Engineer: What surface does this minibinder cover on its target, a META domain-containing protein from Flammeovirgaceae?

The target sequence: MNFLKSASIIVPLFALLSSCKSGEKVSNNSKKMTSLKSTSWELYAFEDGKAITYPDEKKVTLVFDENGKKVSGFAGCNRFFGTAKTERETISFGPMGATKMMCAEPAMGIEDKFLSMVEQTSAFEIKGDQLLLKSEEGVILTYNKGE

The 66-residue starting binder: QFEDLDEVEFPVKNKKGKLYWVILFKKDDKYYALVLNEEGNEILVEAYYNDPIALKEFIVDMVKDL

The predicted pose of the binder on its target:
């Protein structure tokens, strides 16, 4: 009757702990989202990979239209819009239009850097729920999927 | 149509029915948009672009959310 009282202590705890450390439970099958059509993105980080601290929680956004050829969003202070061209893993942005407001720092500095990095973008990668925009030197903008 | 004109002015109502004035104009080979209050005495928004059709679409959509 009673063999189970002893066996329950030992086995499952040690085996599970060992296998969880290696990151083998990580699912990375989500990297196959390849279309920007009708997607919305919130800027998380510049090239240093550190989360951006936004004043008033007003995040920079990048929104692609249903054809993936028009973009718009909030740049930190101003709203912006323009065009994008994609081909396989490449992307380039046309000149941007924007509103002409002045904001205090850090909002203006965030906006200036964001628009500069968009201009330098030549490639993209969708990696799970993240959009990576890249220059010739590597990742320069990291976005999380918006709503 | 707007590509051939120096200036166009028209009203737009937001989602609450409030009236605004939009002025589209060309200056130095660029296109600009102004959004004015109903009285026409306060500039609320200024924007620019190199394509007047896209600029109009953008500014009209923005006014709807004012």
């Amino acid at each position: 009757m009673n063999f189970l009282k002893s066996a329950s202590i030992i086995v499952p705890l040690f085996a599970l702990l060992s296998s969880c450390k290696s990151g083998e439970k990580v699912s990375n099958n989500s990297k196959k989202m390849t279309s920007l059509k009708s997607t919305s993105w919130e800027l998380y980080a510049f090239e240093d990979g550190k989360a951006i601290t936004y004043p008033d929680e007003k995040k920079v956004t990048l929104v692609f239209d249903e054809n993936g050829k028009k973009v718009s969003g909030f740049a930190g202070c101003n709203r912006f819009f323009g065009t994008a061209k994609t081909e396989r893993e490449t992307i380039s942005f046309g000149p941007m239009g924007a509103t002409k407001m002045m904001c205090a720092e850090p909002a203006m500095g965030i906006e200036d850097k964001f628009l500069s990095m968009v201009e330098q973008t030549s490639a993209f990668e969708i990696k799970g729920d993240q959009l990576l925009l890249k220059s010739e030197e590597g990742v320069i903008l990291t976005y999380n999927k918006g709503e | 149509q707007f590509e051939d004109l120096d200036e166009v002015e028209f009203p737009v109502k937001n989602k609450k029915g409030k009236l605004y004035w939009v002025i589209l104009f060309k200056k130095d080979d660029k296109y600009y948009a102004l959004v004015l209050n109903e009285e026409g005495n306060e500039i609320l928004v200024e924007a620019y672009y190199n394509d007047p059709i896209a600029l109009k679409e953008f500014i009209v959509d923005m006014v709807k959310d004012l």

Analyst: It covers several beta strands and a neighboring loop. The binder's helix 1 lies over target K70, R79 and F81, while its strand 4 runs along the target loop from P95 to K100, making backbone hydrogen bonds. All structures and outcomes here are computed predictions, not measurements. Each trial starts from the best design so far, the baseline, and is compared with it.

Engineer: How does the first trial, A47->I/A54->N, fare?

Analyst: It is predicted to be harmful, and yields no reliable pose. Binder A47, on strand 4, rests against target T99, while A54, on the helix, grazes target F81. A larger side chain may crowd the strand pairing, but either replacement could be responsible.

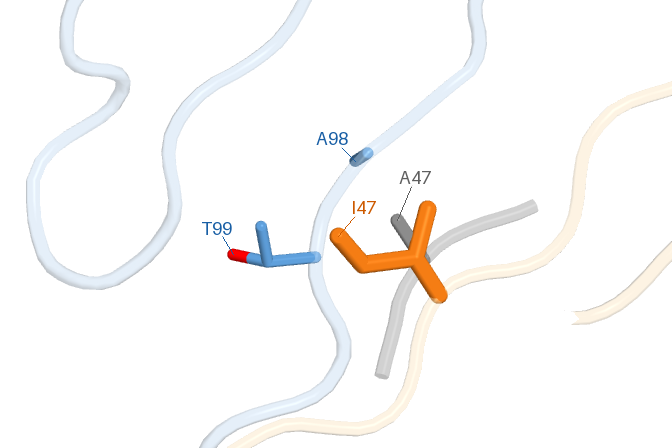
A47->I beside target A98 and T99, with the old side chain gray, the new one orange and target residues blue. These views use one predicted model apiece and draw its polar contacts as dashes; the text counts only contacts that most of the models share.

Engineer: What about A54->D/M62->Q, both on the helix?

Analyst: The pair is predicted to be harmless but no better, so the baseline stays. The binder sits differently: D54 brushes target P95, and Q62 lies against target F81, whereas methionine meets R79 and T99.

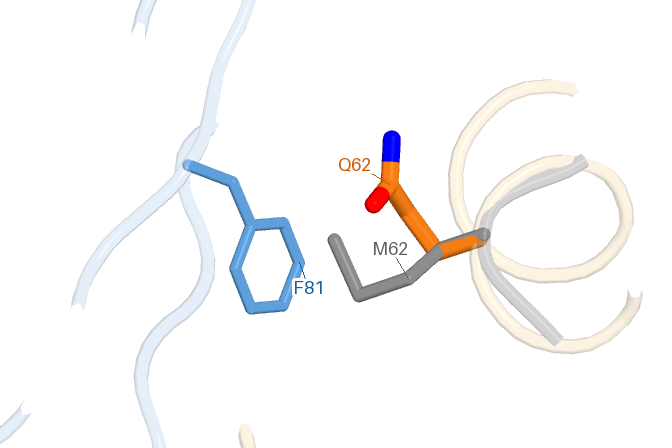
M62->Q near target F81, with the old binder laid onto the new pose.

Engineer: And A54->I/E57->W?

Analyst: These replacements are predicted to be helpful, and both enter the baseline. Binder I54 reaches target K70, F81 and T83, well beyond the alanine. Position 57 trades a salt bridge with target K70 for packing against K70, V71 and S72. The pose shifts, costing binder E46 its salt bridge to target K100, A47 its packing on target T99, and Y48 its backbone hydrogen bond to target A98. Broader nonpolar contact probably outweighs those losses, though neither replacement can be credited alone.

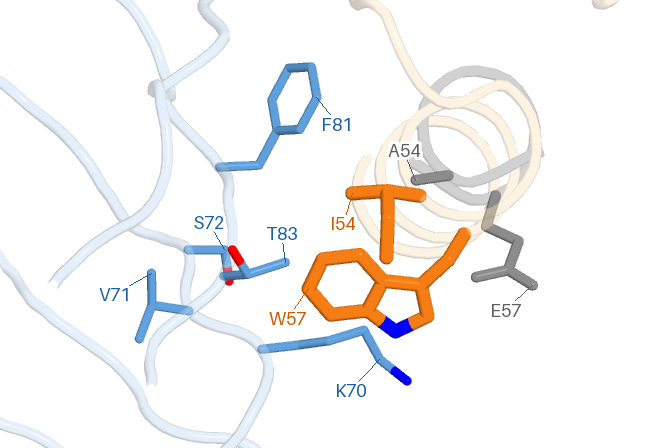
A54->I/E57->W with target K70, V71, S72, F81 and T83.

Engineer: From there, what does Y49->F/L55->V do?

Analyst: The prediction is that it is harmful. Binder Y49, on strand 4, touches target F81 and G97 and hydrogen-bonds to the backbone of P95. Phenylalanine lacks the hydroxyl and keeps only F81. On the helix, the shorter valine loses leucine's contact with target F81, and the pose changes. Either loss could matter.

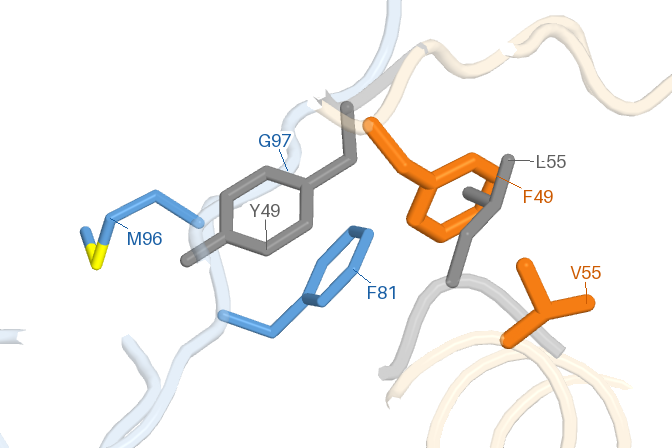
Y49->F/L55->V near target F81, M96 and G97, with the old binder laid onto the new pose.

Engineer: How about A47->Q alone?

Analyst: That is predicted to be very harmful. The binder's alanine lightly touches target F81, A98 and T99, and with glutamine the binder cannot be placed with confidence. Together with the isoleucine trial, this suggests there is little room here.

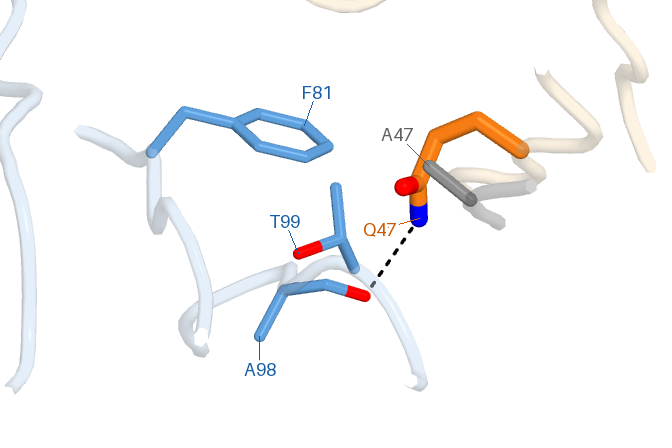
A47->Q beside target F81, A98 and T99.

Engineer: What happens with F58->H, on the helix?

Analyst: It is predicted to be strongly harmful. Binder F58 nestles among target R79, F81 and T99, and histidine leaves no dependable pose. Its smaller, more polar ring probably fits less well against the target's phenyl ring and the hydrocarbon stretch of the arginine.

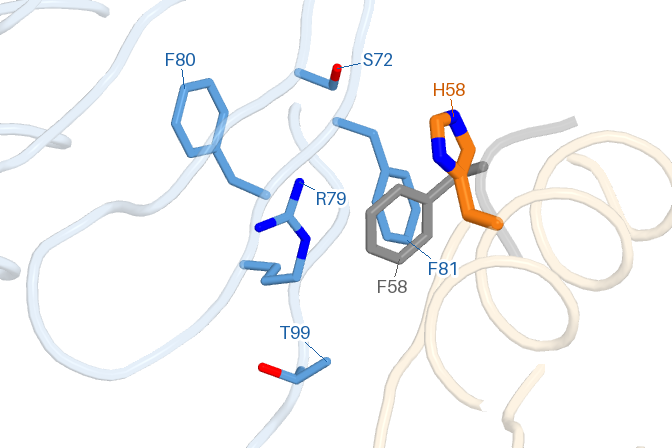
F58->H with target S72, R79, F80, F81 and T99.

Engineer: And E46->S/F58->M?

Analyst: This pair is predicted to be very harmful, with the binder's placement uncertain. Binder E46, on strand 4, hydrogen-bonds to target K100 backbone to backbone, which serine could in principle also do. Methionine stays nonpolar but gives up the flat ring at 58. That is a plausible cause, though the trial does not isolate it.

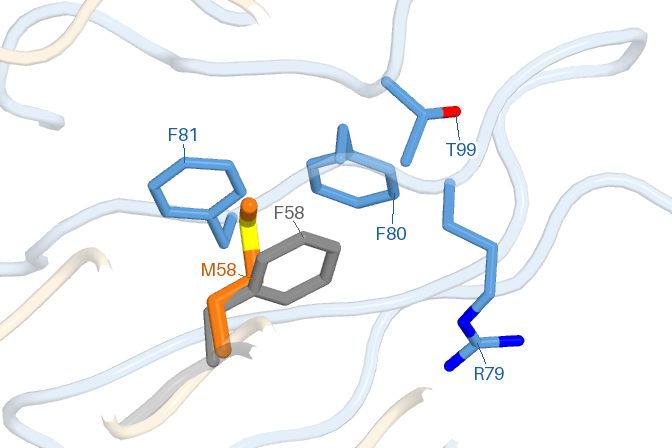
F58->M near target R79, F80, F81 and T99, with the variant laid onto the earlier pose.

Engineer: What comes of F58->E/M62->V?

Analyst: It is predicted to be severely harmful, and again no trustworthy pose emerges. Glutamate might seem a partner for target R79, but it puts a charge where a ring meets target F81. Valine may also be too short to keep methionine's contact with R79.

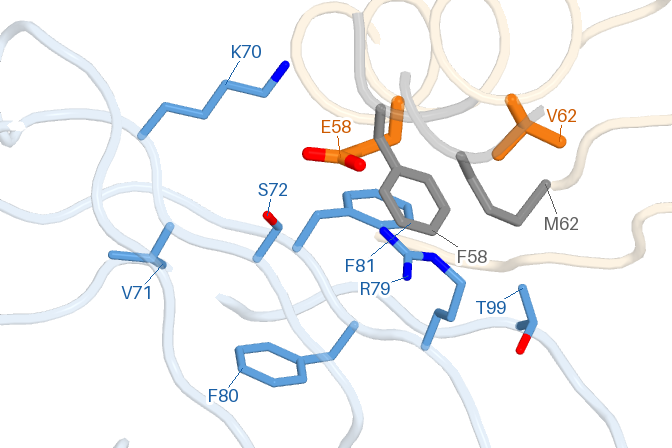
F58->E/M62->V with target residues including K70, R79, F81 and T99.

Engineer: What about N50->H, in the loop after strand 4?

Analyst: This replacement is predicted to be helpful and is carried forward. Asparagine has no consistent contact with the target, whereas histidine rests on target P95. Flat rings often stack well against proline, which may explain the gain.

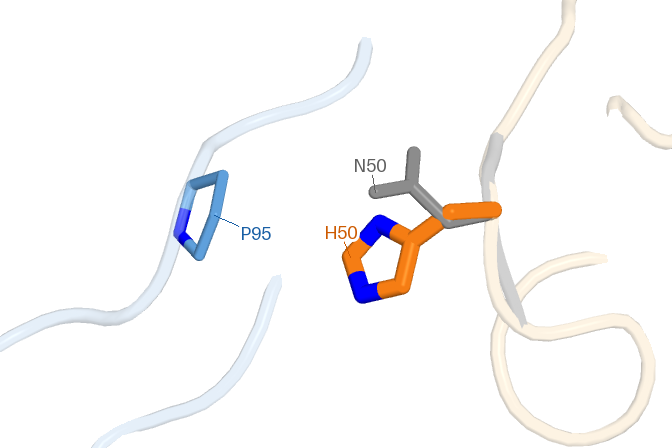
N50->H beside target P95, with the old binder laid onto the new pose.

Engineer: How does F10->L/L55->F compare?

Analyst: Against the new baseline, it is predicted to be very harmful, with no well-defined complex. Binder F10, on strand 1, has no regular target partner, while L55 touches target F81. Extra bulk at 55 could disturb that fit, or the replacement at 10 could affect the binder's own fold.

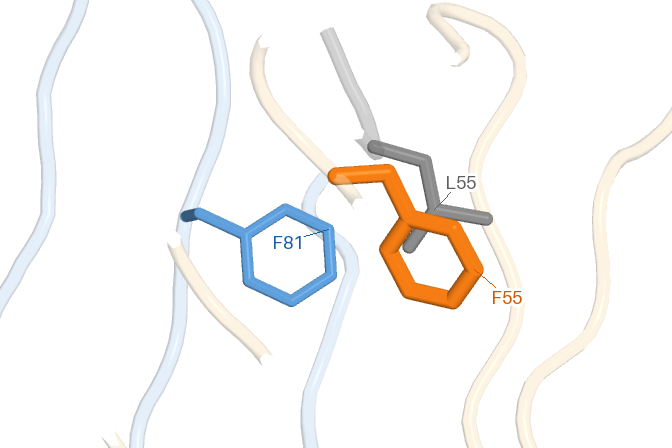
L55->F beside target F81.

Engineer: And M62->E/K64->L, toward the helix's end?

Analyst: Together they are predicted to be strongly harmful. Binder E62 exchanges methionine's packing on target R79 for a salt bridge to it and a hydrogen bond to target S72. Binder E46 regains its salt bridge to target K100, and A47 settles against target F81. Position 64 has no steady target contact either way. These apparently favorable contacts do not explain the decline.

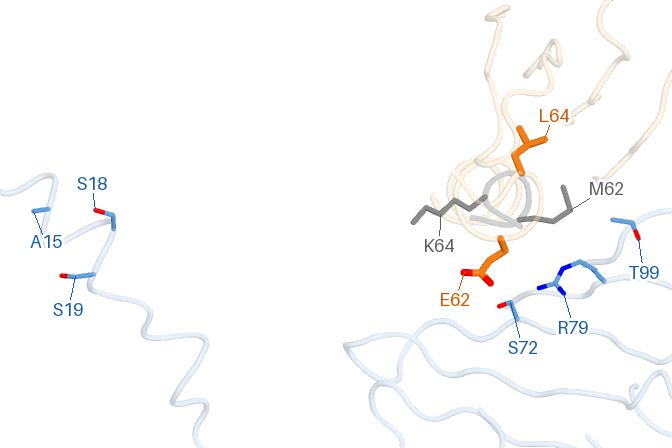
M62->E/K64->L with target A15, S18, S19, S72, R79 and T99.

Engineer: What does Y48->D/L66->M do?

Analyst: It is predicted to be helpful, so both replacements join the baseline. On strand 4, binder Y48 leans on target K100, and aspartate instead forms a salt bridge with that lysine. The binder's terminal residue, 66, makes no lasting contact before or after. Charge pairing is the likelier explanation, but the two effects are not separated.

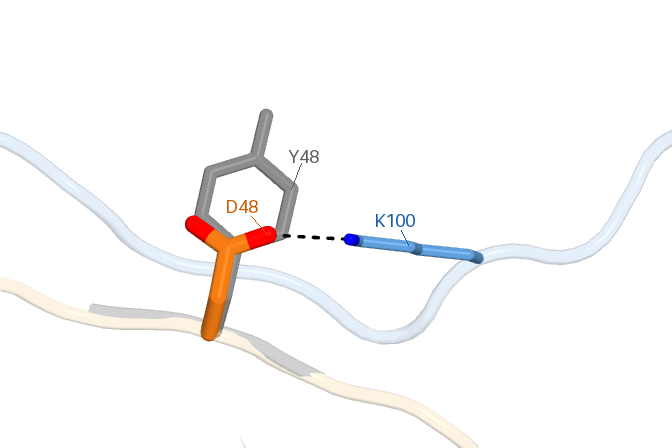
Y48->D beside target K100.

Engineer: How about V45->F/L55->F?

Analyst: The combination is predicted to be very harmful. Binder position 45, on strand 4, still touches target T99, and 55 still touches target F81. However, binder I54 loses F81, and F58 leaves target R79 and T99 while gaining K70 and G82. Binder M62 picks up F81. The larger rings seem to displace the helix's established packing.

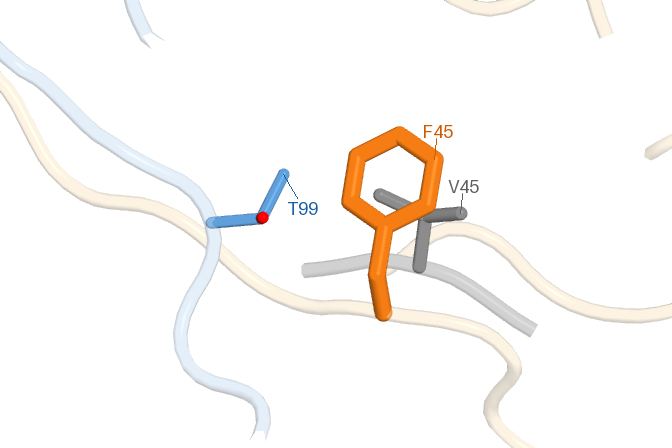
V45->F beside target T99.

Engineer: And E46->D/Y49->A?

Analyst: This trial is predicted to be markedly harmful. Binder D46 still touches target K100 but loses the backbone hydrogen bond. A49 keeps target F81 but lacks tyrosine's contact with G97 and its bond to P95. New packing of binder A47 on target F81 and I54 on target G82 apparently cannot make up for the looser hold on the loop.

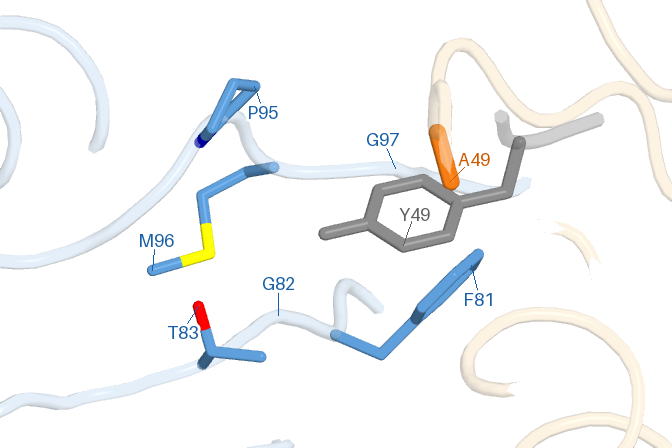
Y49->A with target F81, G82, T83, P95, M96 and G97.

Engineer: What is the outcome of F58->Y?

Analyst: Although it adds just a hydroxyl, it is predicted to be very harmful and gives no credible pose. The space among target R79, F81 and T99 may lack either room or a hydrogen-bond partner for that group.

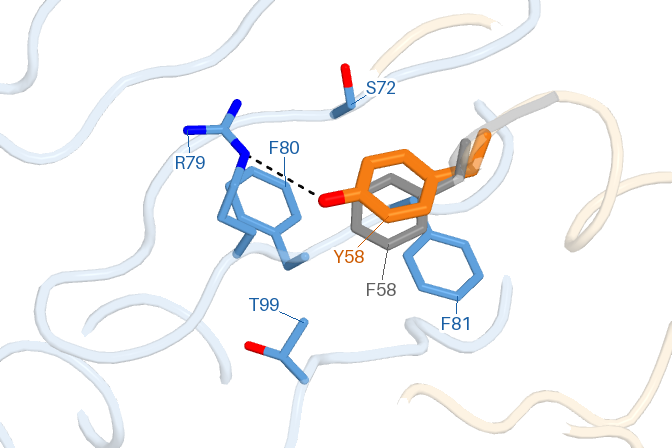
F58->Y with target S72, R79, F80, F81 and T99.

Engineer: And M62->Y?

Analyst: It is predicted to be harmless, about level with the baseline, which keeps methionine. Tyrosine retains the packing on target R79 and adds T99, without evident benefit.

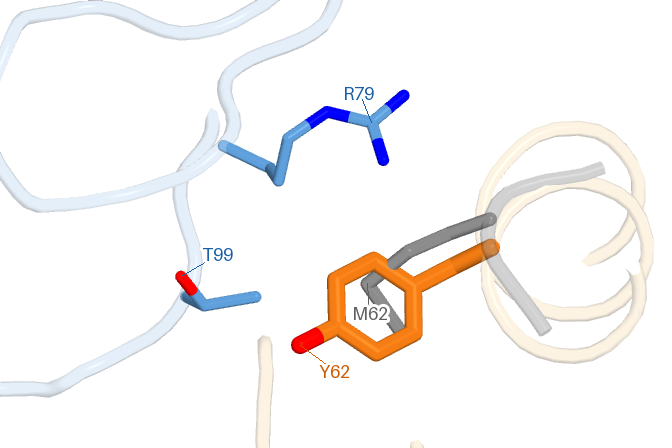
M62->Y beside target R79 and T99.

Engineer: Which design is best overall?

Analyst: The one carrying Y48->D/N50->H/A54->I/E57->W/L66->M. It is predicted to be far better than the start, with a confidently modeled interface.

Its sequence: QFEDLDEVEFPVKNKKGKLYWVILFKKDDKYYALVLNEEGNEILVEADYHDPIILKWFIVDMVKDM

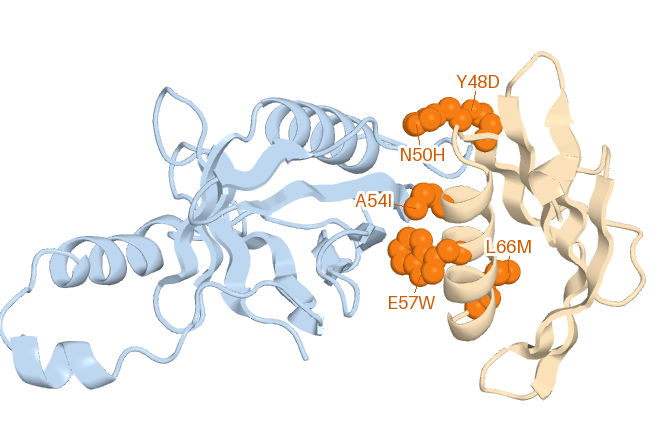
The final complex, with the target pale blue, the binder pale orange and side chains that differ from the start as orange spheres.

Engineer: So what does this target want from a binder?

Analyst: The predictions favor a nonpolar helix face around target F81, made of binder I54, L55 and F58, with W57 against target K70 and S72. Phenylalanine at 58 looks especially specific, since even histidine and tyrosine fare much worse. Position 62 accepts methionine or tyrosine against target R79.

Along the target loop, they favor binder V45 on T99, a backbone hydrogen bond from binder 46 to K100, and an acidic side chain at 48 facing that lysine. They also favor a small alanine at 47, tyrosine at 49 bonding to target P95, and histidine at 50 resting on that proline.

They argue against enlarging 47 or replacing F58. Variants that replace Y49, resize L55 or put glutamate at 62 also fare poorly, though each carries a second replacement. Extra contacts alone, even salt bridges, do not ensure better predicted binding.